Q: The target is a bacterial peptidoglycan-binding domain-containing protein: AQAPHPKAEPVSLNGAAKPASRDLIAKIQQGLINIAYADVKVDGVAGQQTRNAIRAFEKHYRLPETGEPSEAVLKKLKSIGAL
The starting binder is a nanobody, numbered sequentially along its chain: QVQLVESGGGLVQAGGSLRLSCAASGFTISNMNGHWYRQAPGKEREWVAAIRARDGRTHYADSVKGRFTISRDNAKNTVYLQMNSLKPEDTAVYYCNVAQFVNNVLEESYWGQGTQVTVSA

Here is the predicted structure of the unmutated complex.
């Protein structure tokens, strides 16, 4: 069976999209640590441990389970009071 | 049978104190992080406090820092929330959650049924 694999790199468009910033990732890491969803350093780098924790958070709060740091994840963390 | 049961809620006047308990049976919480959440009518459930299984480190929402203390007693298989200096805005159903993470992946999670806390002016 085949699944579609996106080959396009939306962030590869020069100046069209911003990758997740170090600041955004660090805030997400801090929020996940606060609610005890992550045991990671707040380093602004979305390694596999950070992406695992994001996915767990997304599953719990019924967000799309992307595992990627996003403004949506940050917004949810703020809305529940984790930041 | 697996259960997580909150108790200790009730009616209290502003400035008062309550201690919530969250007792597990049918499983052991010693390797599970502890959490308290609360939900007032018509509002989104909000996180209140967390305690890590690994090192006992605690974290609190800004709205409760200095007034609430989360703790755990692994021998009694119980998580607690000591609530002091209660305010009417603390009125909510309080939910206990315990969750086991392995390499930051959520492996198990249990929720209690909730206990009502009502703080009168």
């Amino acid at each position: 069976a085949q699944a579609p694999h996106p080959k396009a790199e939306p962030v590869s468009l020069n100046g069209a999209a911003k990758p997740a910033s170090r600041d955004l990732i660090a805030k997400i890491q801090q929020g996940l640590i606060n609610i005890a969803y992550a045991d990671v350093k707040v380093d602004g780098v979305a390694g596999q441990q950070t992406r695992n924790a994001i996915r767990a958070f997304e599953k719990h709060y019924r967000l799309p389970e992307t595992g990627e740091p996003s403004e949506a994840v940050l917004k949810k963390l703020k809305s529940i009071g984790a930041l | 049978q697996v259960q997580l049961v909150e108790s200790g809620g009730g009616l209290v006047q502003a400035g008062g104190s309550l201690r919530l308990s969250c007792a597990a049976s049918g499983f052991t919480i010693s390797n599970m992080n502890g959490h308290w959440y609360r939900q007032a009518p018509g509002k989104e459930r909000e996180w209140v406090a967390a305690i890590r299984a690994r090192d006992g480190r605690t974290h609190y929402a800004d709205s409760v820092k200095g007034r609430f203390t989360i703790s755990r007693d692994n021998a009694k298989n119980t998580v607690y929330l000591q609530m002091n200096s209660l305010k009417p805005e603390d009125t909510a159903v309080y939910y206990c959650n315990v969750a086991q993470f392995v390499n930051n992946v959520l492996e198990e999670s249990y929720w209690g049924q909730g206990t009502q806390v009502t703080v009168s002016a």

A: All structures and binding effects here are computational predictions, not experimental measurements.

Q: The first mutant changes H to S at position 35 in CDR1, plus F to L at 101 and N to Y at 104 in CDR3. Does binding go up, down or stay flat?

A: Up, by prediction, so this becomes the template. S35 gives up histidine's hydrogen bond to the target's I35 backbone, and L101 rests on target A38 instead of Y37 and A56. Y104 packs against target D39 and Q49, while both it and L106 gain backbone pairing with the target's loop. That pairing may help, but no mutation can be credited individually.

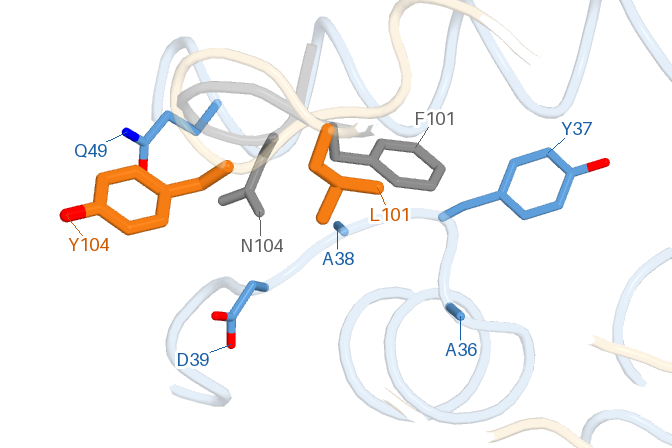
N104Y and F101L near target A38, D39 and Q49, with the old binder overlaid on the new pose (old side chains gray, new orange, target blue). Here and below, any dashes link polar atoms that lie close in one sampled model; a bond that most other predictions lack is treated as absent in the text.

Q: Which way does H to E at position 59, in CDR2, shift affinity?

A: Sharply downward, as predicted. Histidine packs against and hydrogen-bonds to target N34, whereas the glutamate mutant finds no reliable binding arrangement. Losing the ring or adding negative charge could be responsible.

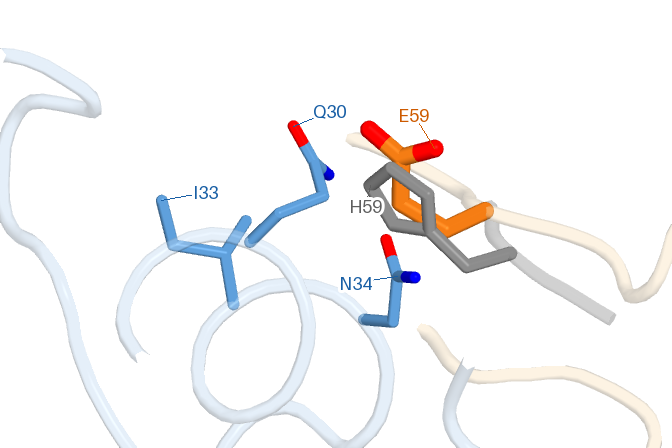
H59E beside target Q30, I33 and N34.

Q: For tighter binding, is it worth synthesizing A to P at position 50 in CDR2, with Y to H at 104 and L to E at 106?

A: No, it is expected to bind far worse. The original residues touch target I35, D39 and Y37, respectively, but the mutant cannot be placed with confidence, leaving the cause unresolved.

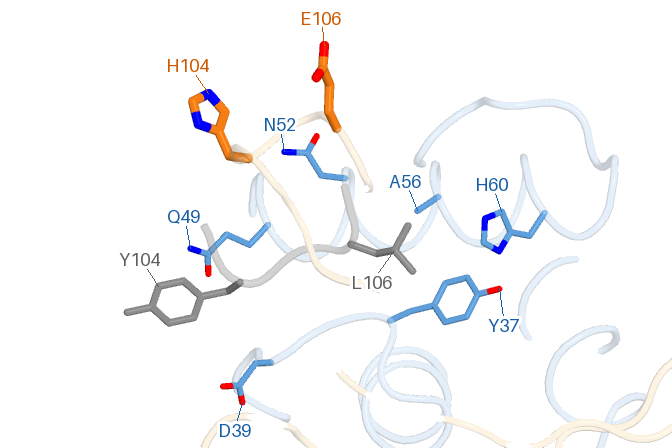
Y104H and L106E overlaid on the earlier pose, near target Y37, D39, Q49 and H60.

Q: Up, down or flat for S to H at position 35, Y to N at 104 and E to P at 108?

A: Far down in the prediction. H35 regains its bond to target I35, but the backbone pairing at binder positions 104 and 106 disappears. Neither residue at 108 holds a steady contact, though proline might reshape CDR3.

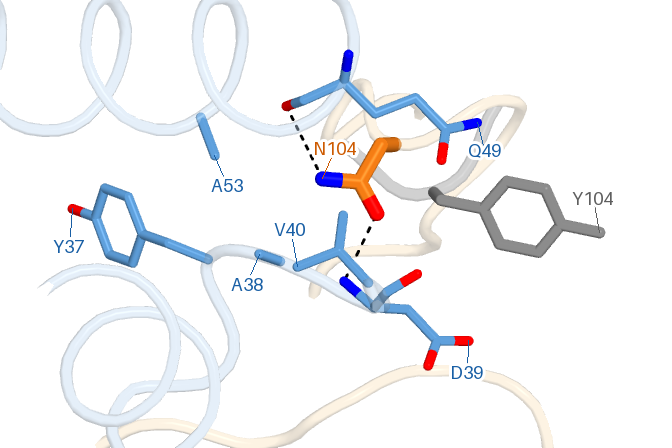
Y104N near target A38, D39 and Q49.

Q: In which direction does L to N at position 106 move affinity?

A: Neither; predicted affinity is about unchanged, and the template stays. Asparagine loses leucine's contact with target H60 but keeps the packing and backbone bond with target Y37, which seem to matter more.

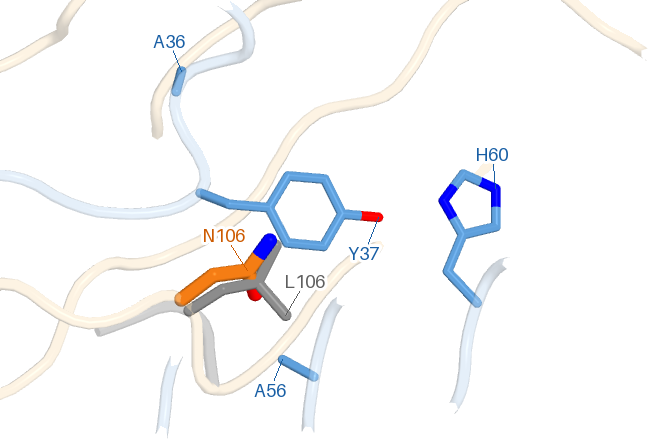
L106N near target Y37 and H60.

Q: Is L to P at position 101 worth making?

A: Probably not; computed binding is about the same. Leucine's contact with target A38 goes, as does Y104's hold on D39 and Q49, while the binder's Y37 gains target H60. These contacts do not readily explain the tie.

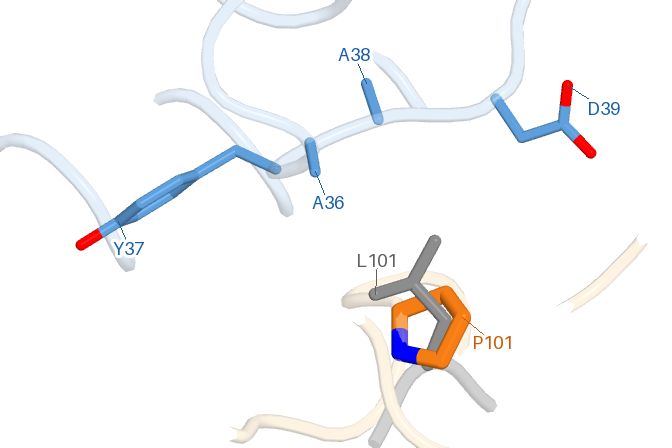
L101P beside the target's A36 to D39 loop.

Q: Does A to S at position 50 send binding up, down or nowhere?

A: Up in the model, and the template takes it on. Alanine packs against target I35, while serine hydrogen-bonds to the N34 backbone. A small hydroxyl apparently suits this spot, reaching a polar partner with little added bulk.

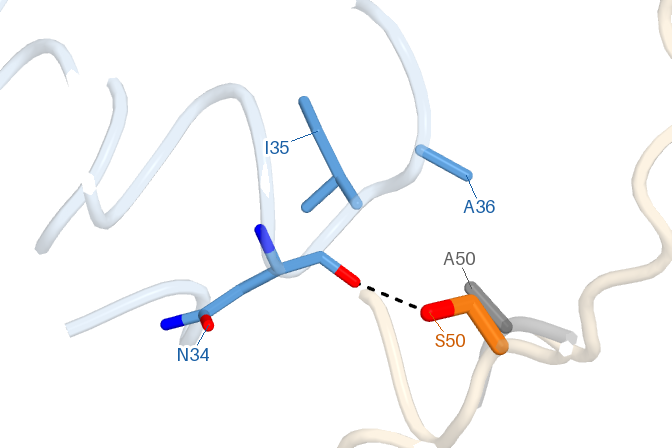
A50S near target N34, I35 and A36.

Q: Where does Y to T at position 104 take affinity?

A: Downward, by prediction. Threonine still touches target Q49 but loses D39, and L106's backbone bond to target Y37 goes too. The larger tyrosine may help seat CDR3 along that loop.

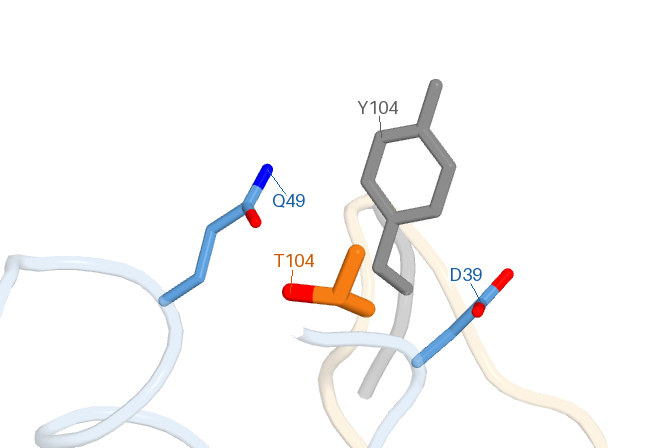
Y104T with target D39 and Q49.

Q: Should I synthesize L to S at position 106?

A: No, it is predicted to bind worse. Serine loses both the packing and the backbone bond with target Y37, and binder residues 101 and 104 let go of A38 and D39. Since asparagine is tolerated, the likely problem is serine's shortness rather than its polarity.

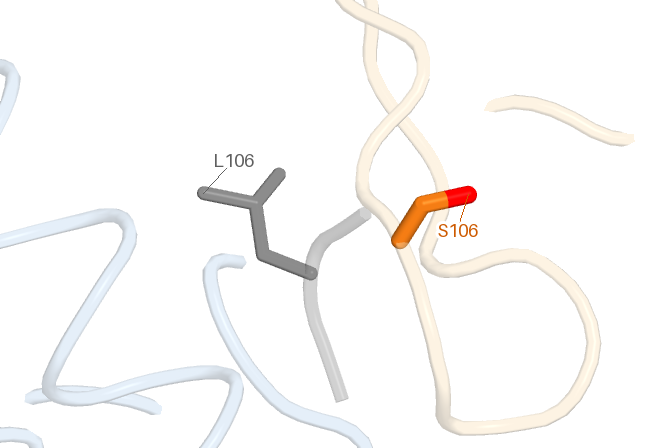
L106S, with the old binder overlaid on the new pose and no target residue close enough to draw.

Q: Up, down or flat for H to Y at position 59?

A: Up, computationally, making a new template. Histidine here touches only target N34, whereas tyrosine covers I33 as well, so a broader ring seems to suit this helix surface. Elsewhere, binder V105 gains target Q49, and binder N33 loses a hydrogen bond to A36.

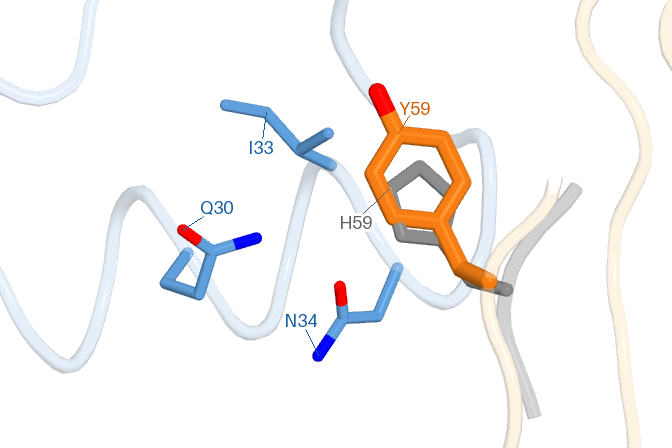
H59Y against target I33 and N34, with Q30 nearby.

Q: How does affinity shift with N to S at position 33 in CDR1, S to A at 50 and Y to R at 59?

A: Steeply downward in the prediction. S33 only grazes target A36, A50 loses the bond to the N34 backbone, and R59 trades ring packing for a hydrogen bond to N34. Any of these could contribute.

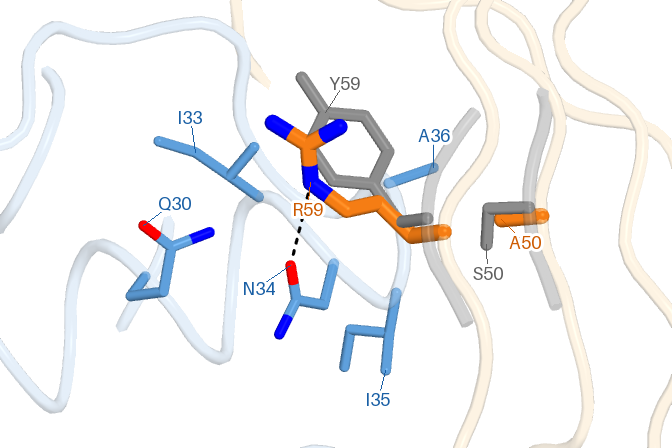
Y59R and S50A near target I33, N34 and I35.

Q: Is Y to S at position 59 worth making alone?

A: No, modelled binding is much worse. Serine touches target N34 and bonds to its backbone, but leaves I33. A hydrogen bond appears to be a poor substitute for an aromatic ring here.

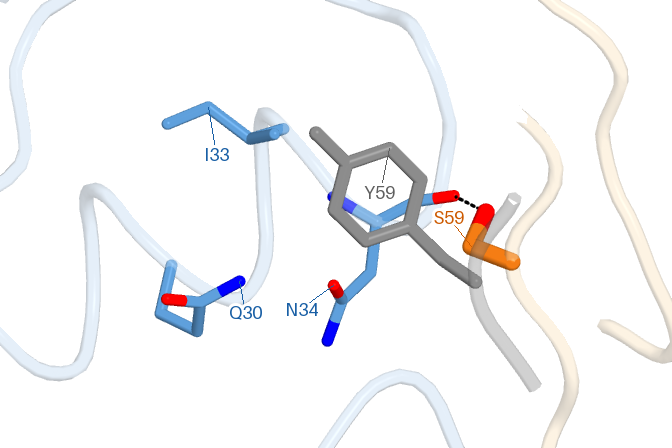
Y59S beside target I33 and N34.

Q: Up, down or flat for R to N at position 54, in CDR2?

A: Far down, as computed. The salt bridge to target D39 becomes a neutral hydrogen bond, and binder R52 stops packing against D39. This aspartate seems to need the positive charge.

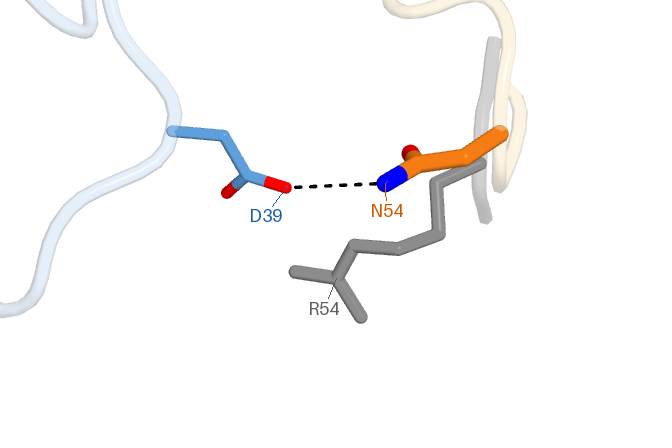
R54N with target D39.

Q: Which direction for R to K at position 54, L to F at 101 and Y to N at 104?

A: Downward for predicted affinity. Lysine keeps the salt bridge to target D39, and F101 shifts from target A38 to Y37. N104 forms hydrogen bonds to D39 and Q49 but loses the backbone pairing, while binder V105 leaves Q49 and A53. A less snug CDR3 is plausible, though the mutations cannot be separated.

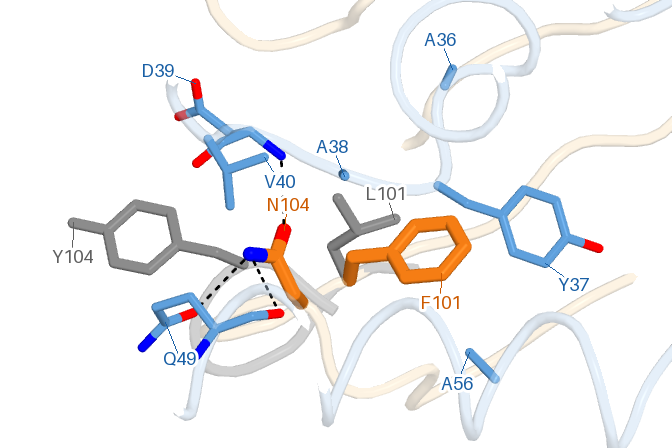
Y104N and L101F near target Y37, A38, D39 and Q49, with the old binder overlaid on the new pose.

Q: Is S to P at position 50 worth synthesizing?

A: No, it is expected to bind far worse. Serine bonds to the target's N34 backbone, but with proline no dependable complex emerges. Proline lacks both the hydroxyl and a backbone NH, and may distort the binder's strand, as it may have in the earlier mutant carrying it.

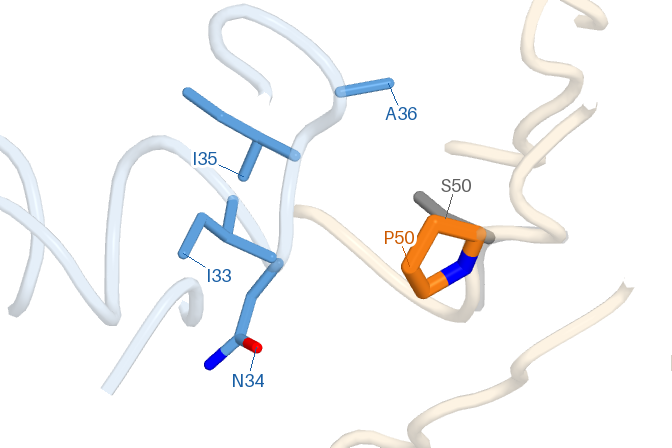
S50P near target N34 and I35.

Q: Up, down or flat for N to H at position 33 with S to L at 35?

A: Up, by prediction, and both mutations enter the template. H33 packs on target A36 as asparagine does. L35 rests against target I35 and A36, which serine scarcely reaches. Filling that hydrophobic gap is a plausible reason, though neither mutation is tested alone.

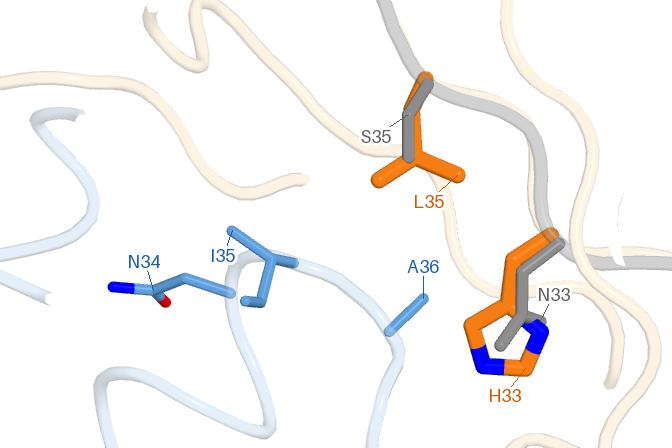
S35L and N33H beside target I35 and A36.

Q: Which design is best overall?

A: That last mutant, which carries H33, L35, S50, Y59, L101 and Y104. It is predicted to bind far better than the start, with a confidently modelled interface: QVQLVESGGGLVQAGGSLRLSCAASGFTISNMHGLWYRQAPGKEREWVASIRARDGRTYYADSVKGRFTISRDNAKNTVYLQMNSLKPEDTAVYYCNVAQLVNYVLEESYWGQGTQVTVSA

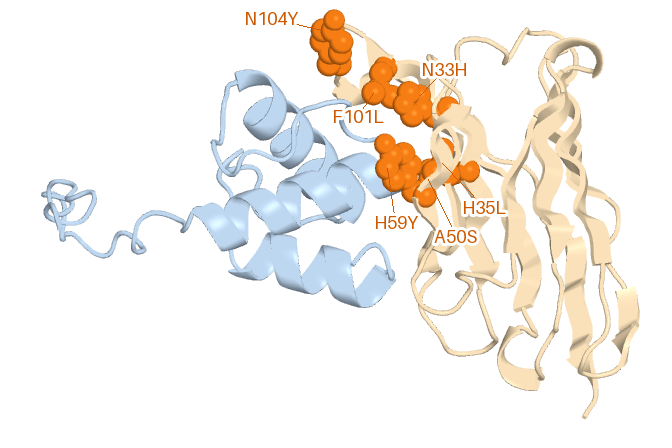
The final complex, with the target pale blue, the binder pale orange and side chains that differ from the start as orange spheres.

Q: What does this target want from a binder?

A: In CDR2, the predictions favor positive charge at 54, joining R52 against target D39, an aromatic ring at 59 over I33, and a small hydroxyl at 50 for the N34 backbone. In CDR1, they favor H33 and hydrophobic L35 as a pair over the target's I35 and A36.

In CDR3, they favor tyrosine at 104 and leucine or asparagine at 106, with backbones paired to target D39 and Y37. Position 101 appears more forgiving. Framework residues E44 and W47 also contact the target, around K76 and I80, but are never varied.

The predictions argue against proline at 50, glutamate or serine at 59, asparagine at 54, threonine at 104 and serine at 106.